# Variants of a minibinder against a bacterial TPM domain-containing protein

Target, a bacterial TPM domain-containing protein: MQDSGAKWKRFTGWSNLEGQWLRRKHFTTEVLAHIAEHIRQSEQGHTGELMLAVEAVSPEHEPDSRMRALEVFGRLRVWDTPLNTGVLLYLALDRHSIQIIADRGIAAPDDLWEQVSDRLQSRLQQKDYAAGVLAAVDDIEKILATRCPAVSGPQGNANDLPNEPVLL

Starting binder: EDLYEDRKHTREERRRMAEELLRRHRRIVEEFARRRREREDDSEEAERRLYREKYLRLRDLAPKYGFVYIPLRKWN

Co-folded model of the target and the binder:
């Protein structure tokens, strides 16, 4: 099987450069640390777990953002929570795309997730990257706080997923 | 088949569900890419029907494996 990805990468160089520049400019170490701390603090109060993944350049083997988001969900093991309450917020910067994949254990109506995506889309249209993503994280954490209440018991509110955003 | 039920699942079961969802999603995407290439009617209406069919198939698949798949959003 030939590696056609290398040839295709040369033809899409501008999108790759834009994605890398957006990541470098707007998703700095300070911004990511701020988001991570916000997630950590929010998740001490409930059993839901949010993973944020930001991908600057989509891989040649999976250019379809919908398929890539599922792959990322699986590879980051967002499914791997004690109460089936993980949710992925995925951004592909080179493709300008937003995807949310949530475990059904959260038991939230689909329109709550759609509203998060719509509000984030609106903020990103205005180039409001860091503040927009932080607002989306806050929106998701509020859904989790409502739908995934704290549990009593020896484990308390387990935090199995990393709180730090994943840069891909 | 609907593999997700209202019961607790082990982490291994959830991993297999996630992997199977990815495999079936990929097959659907590939099937519709092939159908789009091979069809003779390339009208705008036919294109919209094909896209809607694909969307409905993908939307209906994730819940069977215990996941909610929120439609893709794009920004300019």
């Amino acid at each position: 099987m030939q590696d056609s990805g290398a040839k295709w990468k040369r033809f899409t160089g501008w999108s790759n450069l834009e994605g890398q520049w957006l990541r470098r400019k707007h998703f700095t170490t300070e911004v990511l640390a701020h988001i991570a701390e916000h997630i950590r603090q929010s998740e001490q109060g409930h059993t839901g777990e949010l993973m944020l993944a930001v991908e600057a350049v989509s891989p040649e083997h999976e250019p379809d953002s919908r398929m890539r988001a599922l792959e990322v969900f699986g590879r980051l093991r967002v499914w791997d929570t004690p109460l089936n309450t993980g949710v992925l917020l995925y951004l592909a910067l080179d493709r300008h795309s937003i995807q949310i994949i949530a475990d059904r254990g959260i038991a939230a109506p689909d329109d709550l997730w759609e509203q998060v995506s719509d509000r984030l889309q609106s903020r990103l249209q205005q180039k409001d990257y860091a503040a927009g993503v932080l607002a989306a994280v806050d929106d998701i954490e509020k859904i989790l706080a409502t739908r995934c209440p704290a549990v009593s018991g020896p484990q308390g509110n387990a935090n199995d997923l990393p709180n730090e955003p994943v840069l891909l | 088949e609907d593999l997700y039920e209202d019961r607790k699942h082990t982490r291994e079961e959830r991993r297999r569900m996630a992997e199977e969802l990815l495999r079936r999603h990929r097959r659907i995407v590939e099937e519709f890419a092939r159908r789009r290439r091979e069809r003779e009617d390339d009208s705008e209406e036919a294109e919209r029907r094909l896209y809607r069919e694909k969307y409905l198939r993908l939307r209906d698949l994730a819940p069977k494996y215990g996941f909610v798949y929120i439609p893709l959003r794009k920004w300019n």

All structures and effects described here were predicted by a structural model, and none was verified by measurement.

## The binder's N-terminal region and first helix

The first candidate carried A18L, at a first-helix alanine that touched target Trp79. The mutant was classified as affinity-enhancing in the prediction and became the baseline. Leu18 also lay against Trp79, and its larger nonpolar side chain probably covered the indole ring more fully.

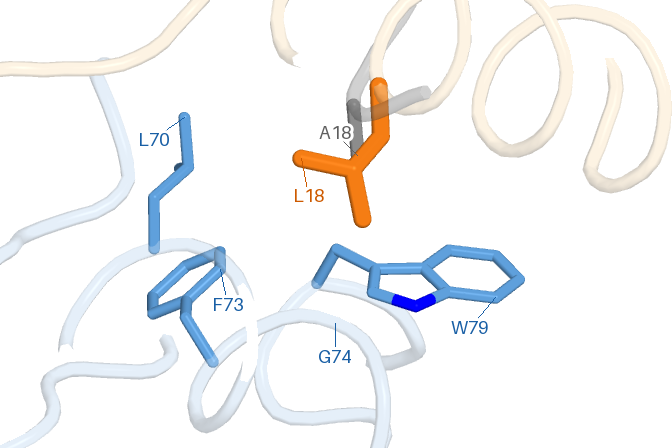
A18L, with the old side chain in gray, the new one in orange, and target Leu70, Phe73, Gly74 and Trp79 in blue. Dashes in these pictures mark polar contacts in a single prediction; the description keeps to bonds found in a majority of the models.

R11V replaced a first-helix arginine that formed a salt bridge with target Asp80 but sat near the like-charged target Arg77. There was reason to expect weaker binding, and the baseline stood. Val11 touched target Trp79 instead. The lost salt bridge apparently outweighed any relief from repulsion.

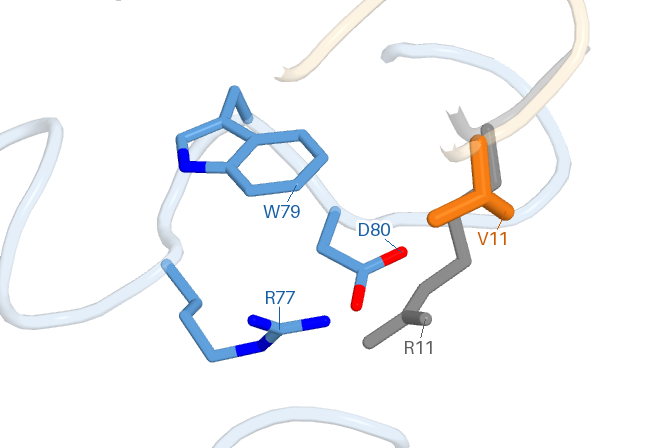
R11V beside target Arg77, Trp79 and Asp80.

Y4H altered a tyrosine in the N-terminal loop that rested against target Arg104. With this mutation, the complex was predicted to form less readily, so Tyr4 stayed. His4 made no persistent target contact, perhaps because its smaller ring offered the arginine less surface.

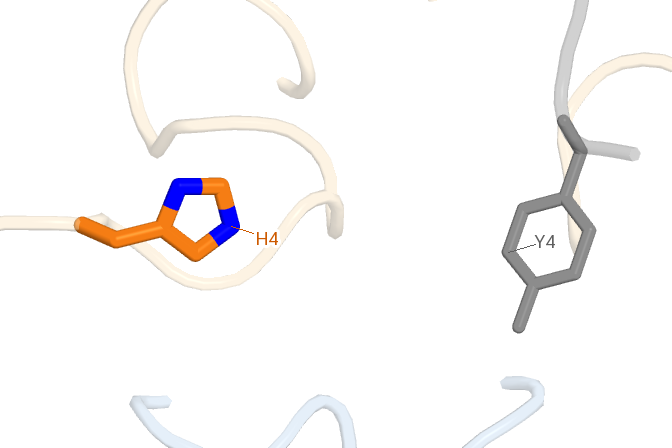
Y4H, with the old binder superimposed on the new pose and no target residue near enough to draw.

R14S shortened a first-helix arginine that touched target Trp79, hydrogen-bonded to Asn84 and formed a salt bridge with Asp103. The prediction classed it as affinity-reducing, and it was dropped. Ser14 hydrogen-bonded to target Asn84 and Arg104, which probably could not replace the charge pair and the aromatic contact.

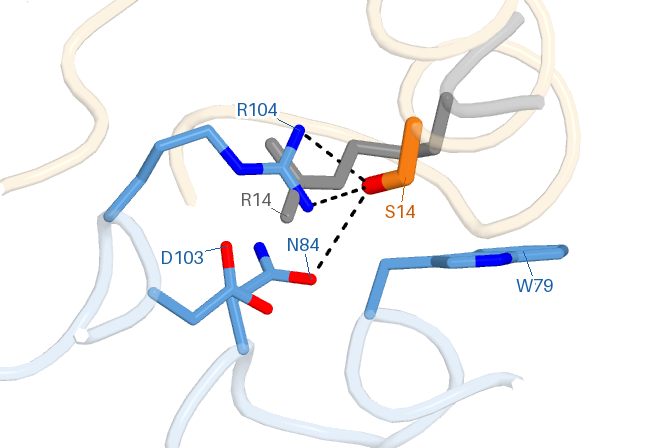
R14S among target Trp79, Asn84, Asp103 and Arg104.

## The binder's first strand and adjoining loop

F67A changed a first-strand phenylalanine that lay against target Phe73, Trp79 and Asp103. Much weaker binding was expected, and the baseline was kept. Ala67 only grazed the target from Ile101 to Arg104, suggesting that a methyl group left the space beside the target's aromatic rings unfilled.

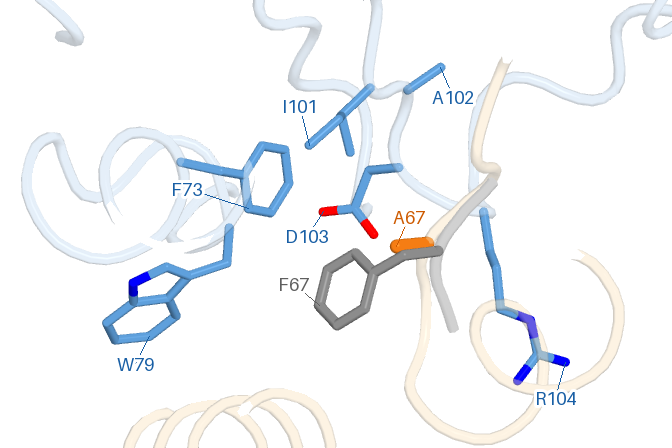
F67A with target Phe73, Trp79 and Ile101 to Arg104.

F67E put a carboxylate in place of the same ring, by target Phe73, Trp79 and Asp103. The complex was predicted to form far less readily, and Phe67 again stayed. The mutant could not be placed reliably, so its contacts were unknown. A negative charge would plausibly be costly to bury among aromatic rings and next to an aspartate.

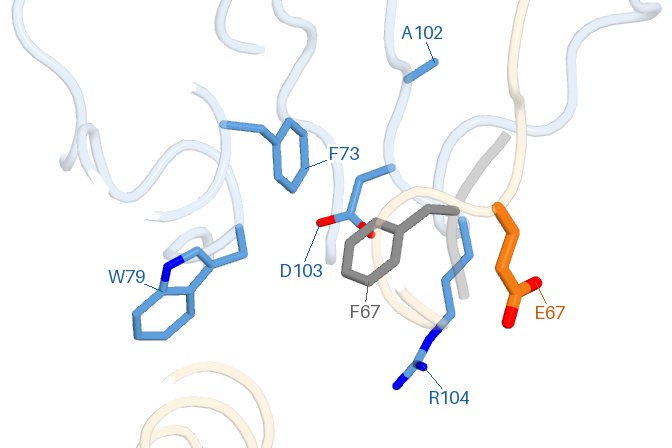
F67E with target Phe73, Trp79 and Asp103.

L72F enlarged a leucine in the loop between the binder's strands, where it touched target Arg66, Ser97 and Gln99. Its computed classification was strongly affinity-reducing, and it was discarded. Phe72 met target Ser65 and Ser97 but no longer Arg66 or Gln99. The rigid ring may have fitted poorly where the branched leucine had sat.

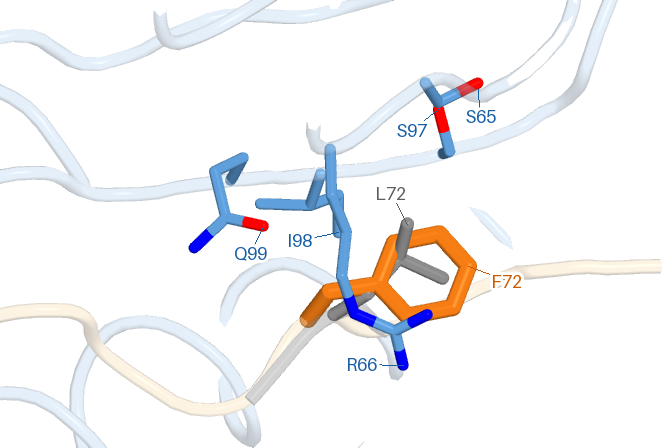
L72F near target Ser65, Arg66, Ser97 and Gln99.

## Around the target helix bearing Arg66 and Leu70

L22P replaced a first-helix leucine in contact with target Met67, Leu70 and Glu71. There was reason to expect far weaker binding, so the baseline held. Pro22 lay against target Gly74 and Arg75 instead, and binder Arg11 lost its salt bridge to target Asp80. Proline lacks the backbone hydrogen-bond donor that a helix needs, and it probably distorted this helix and shifted it along the target.

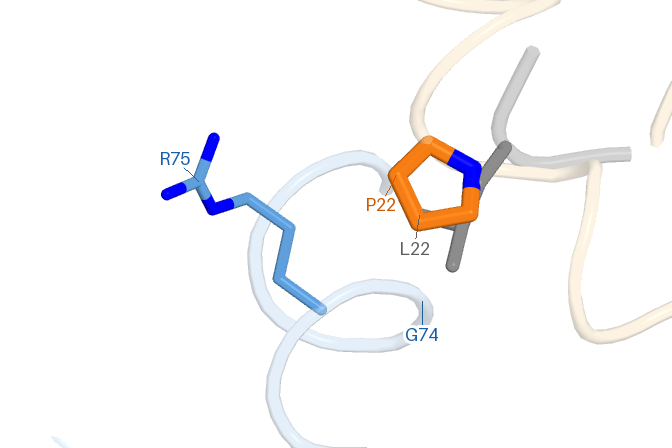
L22P near target Gly74 and Arg75, with the old binder superimposed on the new pose.

H25F, a turn further along, changed a histidine that touched target Arg66, Met67 and Leu70. With phenylalanine there, the complex was predicted to form more readily, and A18L/H25F became the baseline. Phe25 rested on target Met67 and Leu70, a hydrophobic patch that likely suited a nonpolar ring better than a polar imidazole.

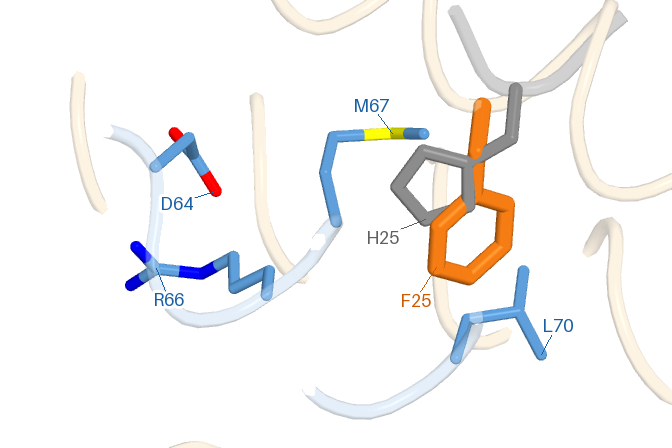
H25F beside target Asp64, Arg66, Met67 and Leu70.

Y69L replaced a first-strand tyrosine that contacted target Arg66 and Ile101 and hydrogen-bonded to Gln99. The mutant was predicted to be affinity-enhancing, making A18L/H25F/Y69L the baseline. Leu69 kept only the Ile101 contact, but binder Phe25 and Tyr55 now reached target Arg66, and binder Arg26 paired with target Glu71. The smaller side chain may have let the binder's helices settle more favorably against the target.

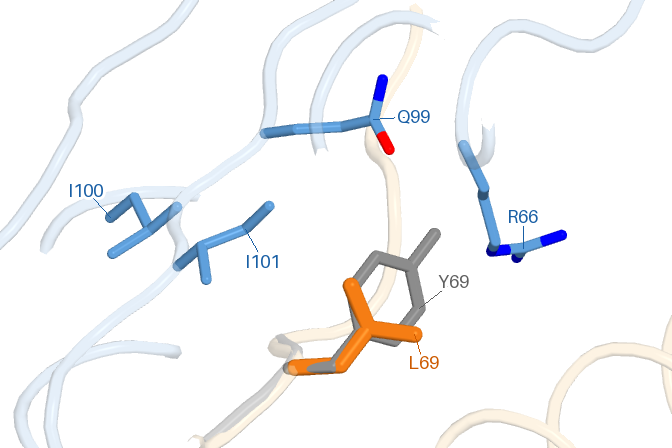
Y69L with target Arg66, Gln99, Ile100 and Ile101.

L22F substituted an aromatic ring for the leucine facing target Met67, Leu70 and Glu71. Binding was expected to be neither stronger nor weaker, and Leu22 was retained. Phe22 touched the same residues, so the site seemed to accept extra bulk without rewarding it.

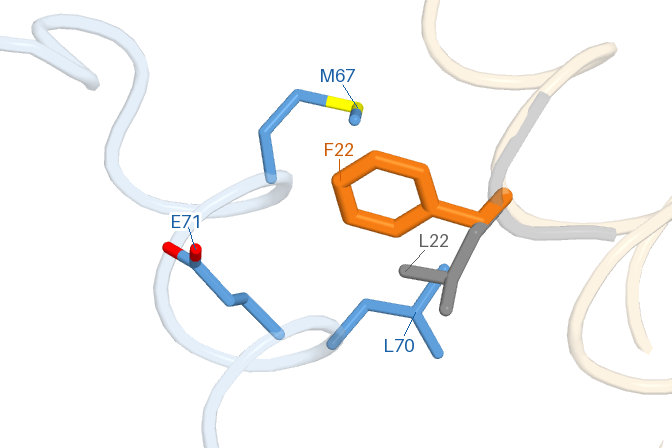
L22F against target Met67, Leu70 and Glu71.

F25Y added a hydroxyl to the binder ring that now lay on target Arg66, Met67 and Leu70. The modelled complex formed less readily, and Phe25 stayed. Tyr25 kept the same partners, although binder Tyr55 lost touch with target Arg66. The contacts offered no clear explanation, but a polar group may again have been unfavorable on this hydrophobic patch.

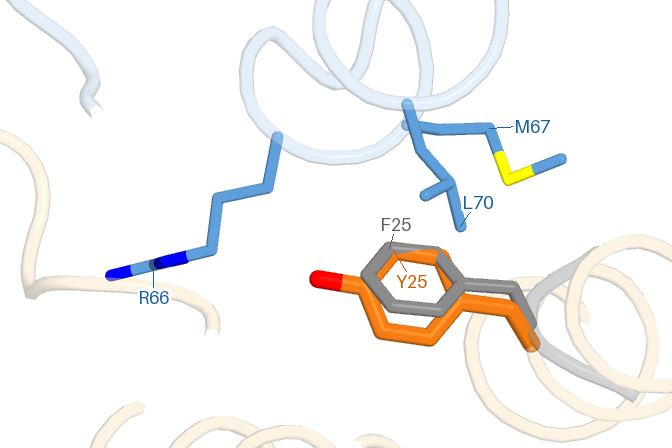
F25Y against target Arg66, Met67 and Leu70.

L22R introduced a positive charge where the leucine met target Met67, Leu70 and Glu71. The prediction classed it as affinity-neutral, leaving the baseline unchanged. Arg22 touched target Leu70 and Glu71 but formed no salt bridge, and binder Arg26 lost its own to Glu71. Arginine suits a helix, and its aliphatic stem probably stood in for leucine.

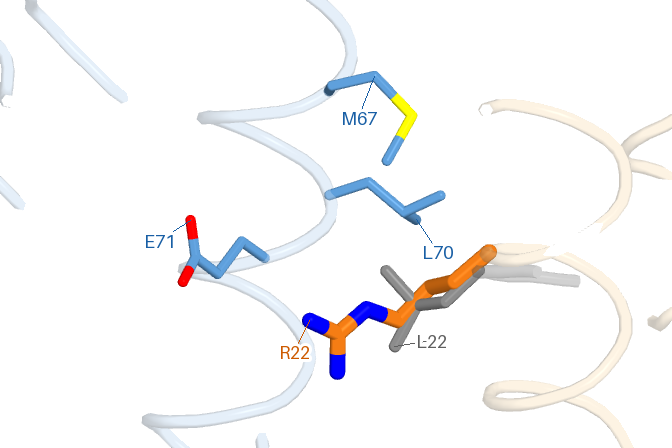
L22R beside target Met67, Leu70 and Glu71.

## The target's Asp64 to Leu70 stretch and Trp79 patch

K54Y changed a second-helix lysine that formed a salt bridge with target Asp64 while lying near the positive target Arg66. There was reason to expect little change in binding, and the mutation was not kept. Tyr54 leaned on Asp64 and hydrogen-bonded to it. These contacts and the removal of repulsion may have offset the lost salt bridge.

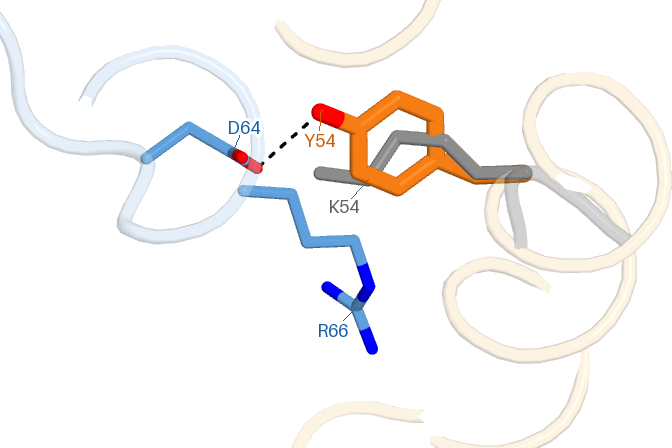
K54Y near target Asp64 and Arg66.

F67W enlarged the first-strand ring seated against target Phe73, Trp79 and Asp103. The complex was predicted to form about as readily as before, so Phe67 remained. Trp67 preserved those contacts and added a hydrogen bond to Asp103. Taken with the alanine and glutamate candidates, this suggested that a large aromatic side chain was the main requirement.

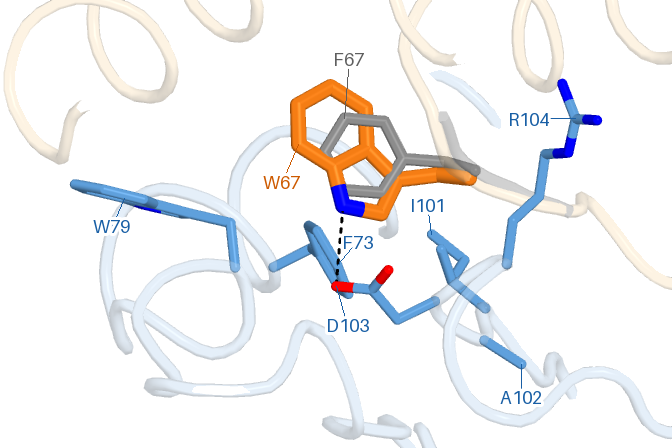
F67W among target Phe73, Trp79 and Asp103.

Y51D replaced a second-helix tyrosine that lay against target Arg66 and hydrogen-bonded to it. The mutation was computed to be affinity-enhancing and joined the baseline. Asp51 formed a salt bridge with Arg66, and binder Leu69 and the Ile70 backbone gained contacts with target Gln99. A full negative charge likely complemented the arginine better than a neutral hydroxyl.

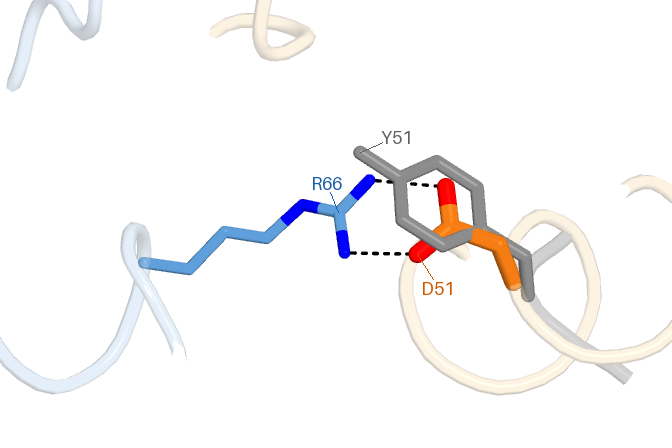
Y51D next to target Arg66.

L21E altered a first-helix leucine that rested on target Leu70. Binding was expected to be much weaker, and the baseline stood. Glu21 held no lasting target contact, and binder Asp2 and Tyr4 both disengaged from target Arg104. A charge facing a hydrophobic residue probably loosened the seating of the helix.

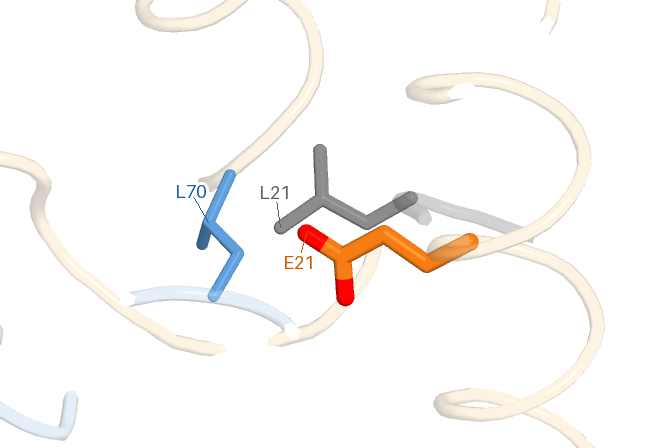
L21E near target Leu70.

R15V replaced a first-helix arginine that lay against target Trp79. With valine there, the complex was predicted to form about as readily, and Arg15 was kept. Val15 also touched Trp79, implying that nonpolar contact mattered more here than charge.

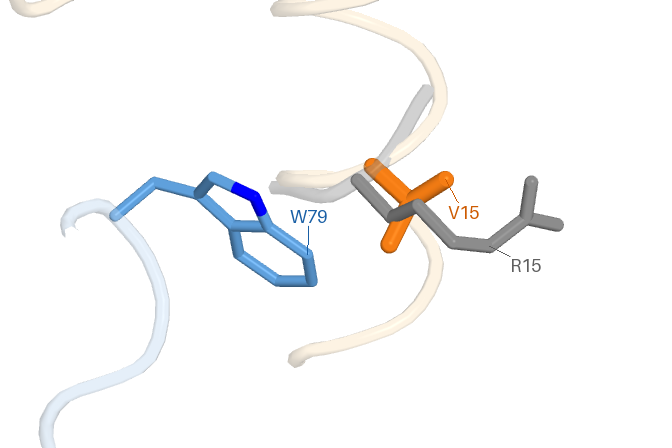
R15V beside target Trp79.

## The interface as a whole

The best candidate was A18L/H25F/Y51D/Y69L. It ranked far above the starting binder in the predictions, and its interface was modelled with confidence.

Its sequence: EDLYEDRKHTREERRRMLEELLRRFRRIVEEFARRRREREDDSEEAERRLDREKYLRLRDLAPKYGFVLIPLRKWN

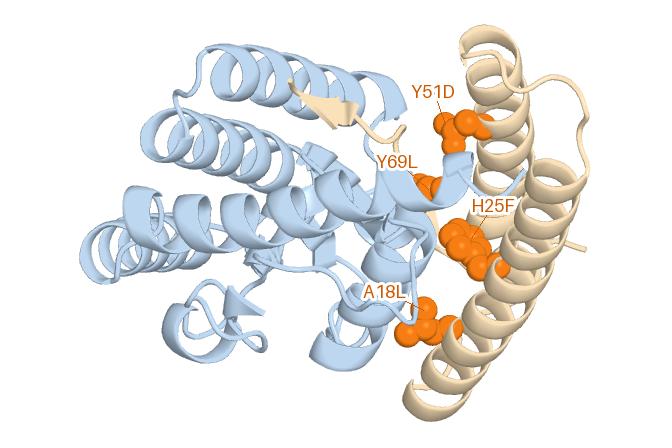
The final complex, with the target in pale blue, the binder in pale orange and the A18L/H25F/Y51D/Y69L side chains as orange spheres.

The predictions favored nonpolar cover for two target patches. Around target Phe73 and Trp79, this meant phenylalanine or tryptophan at binder position 67 and leucine over alanine at 18. Around target Met67 and Leu70, it meant leucine at binder position 21 and phenylalanine over histidine or tyrosine at 25. At binder positions 69 and 72, leucine was preferred to the aromatic residue tried.

Around these patches, the predictions favored complementary charges: binder Arg11 with target Asp80, binder Arg14 with target Asp103, and binder Asp51 with target Arg66. They also favored keeping binder Tyr4 against target Arg104. Binder Val68, Ile70, Arg73 and Trp75 paired through their backbones with the target strand from His96 to Ala102, although none of these was mutated. Binder positions 15, 22 and 54 tolerated some change without gain.

The changes most to avoid, according to the predictions, were a small or acidic residue at binder position 67, an acidic residue at 21, a bulky ring at 72 and a helix-breaking proline at 22.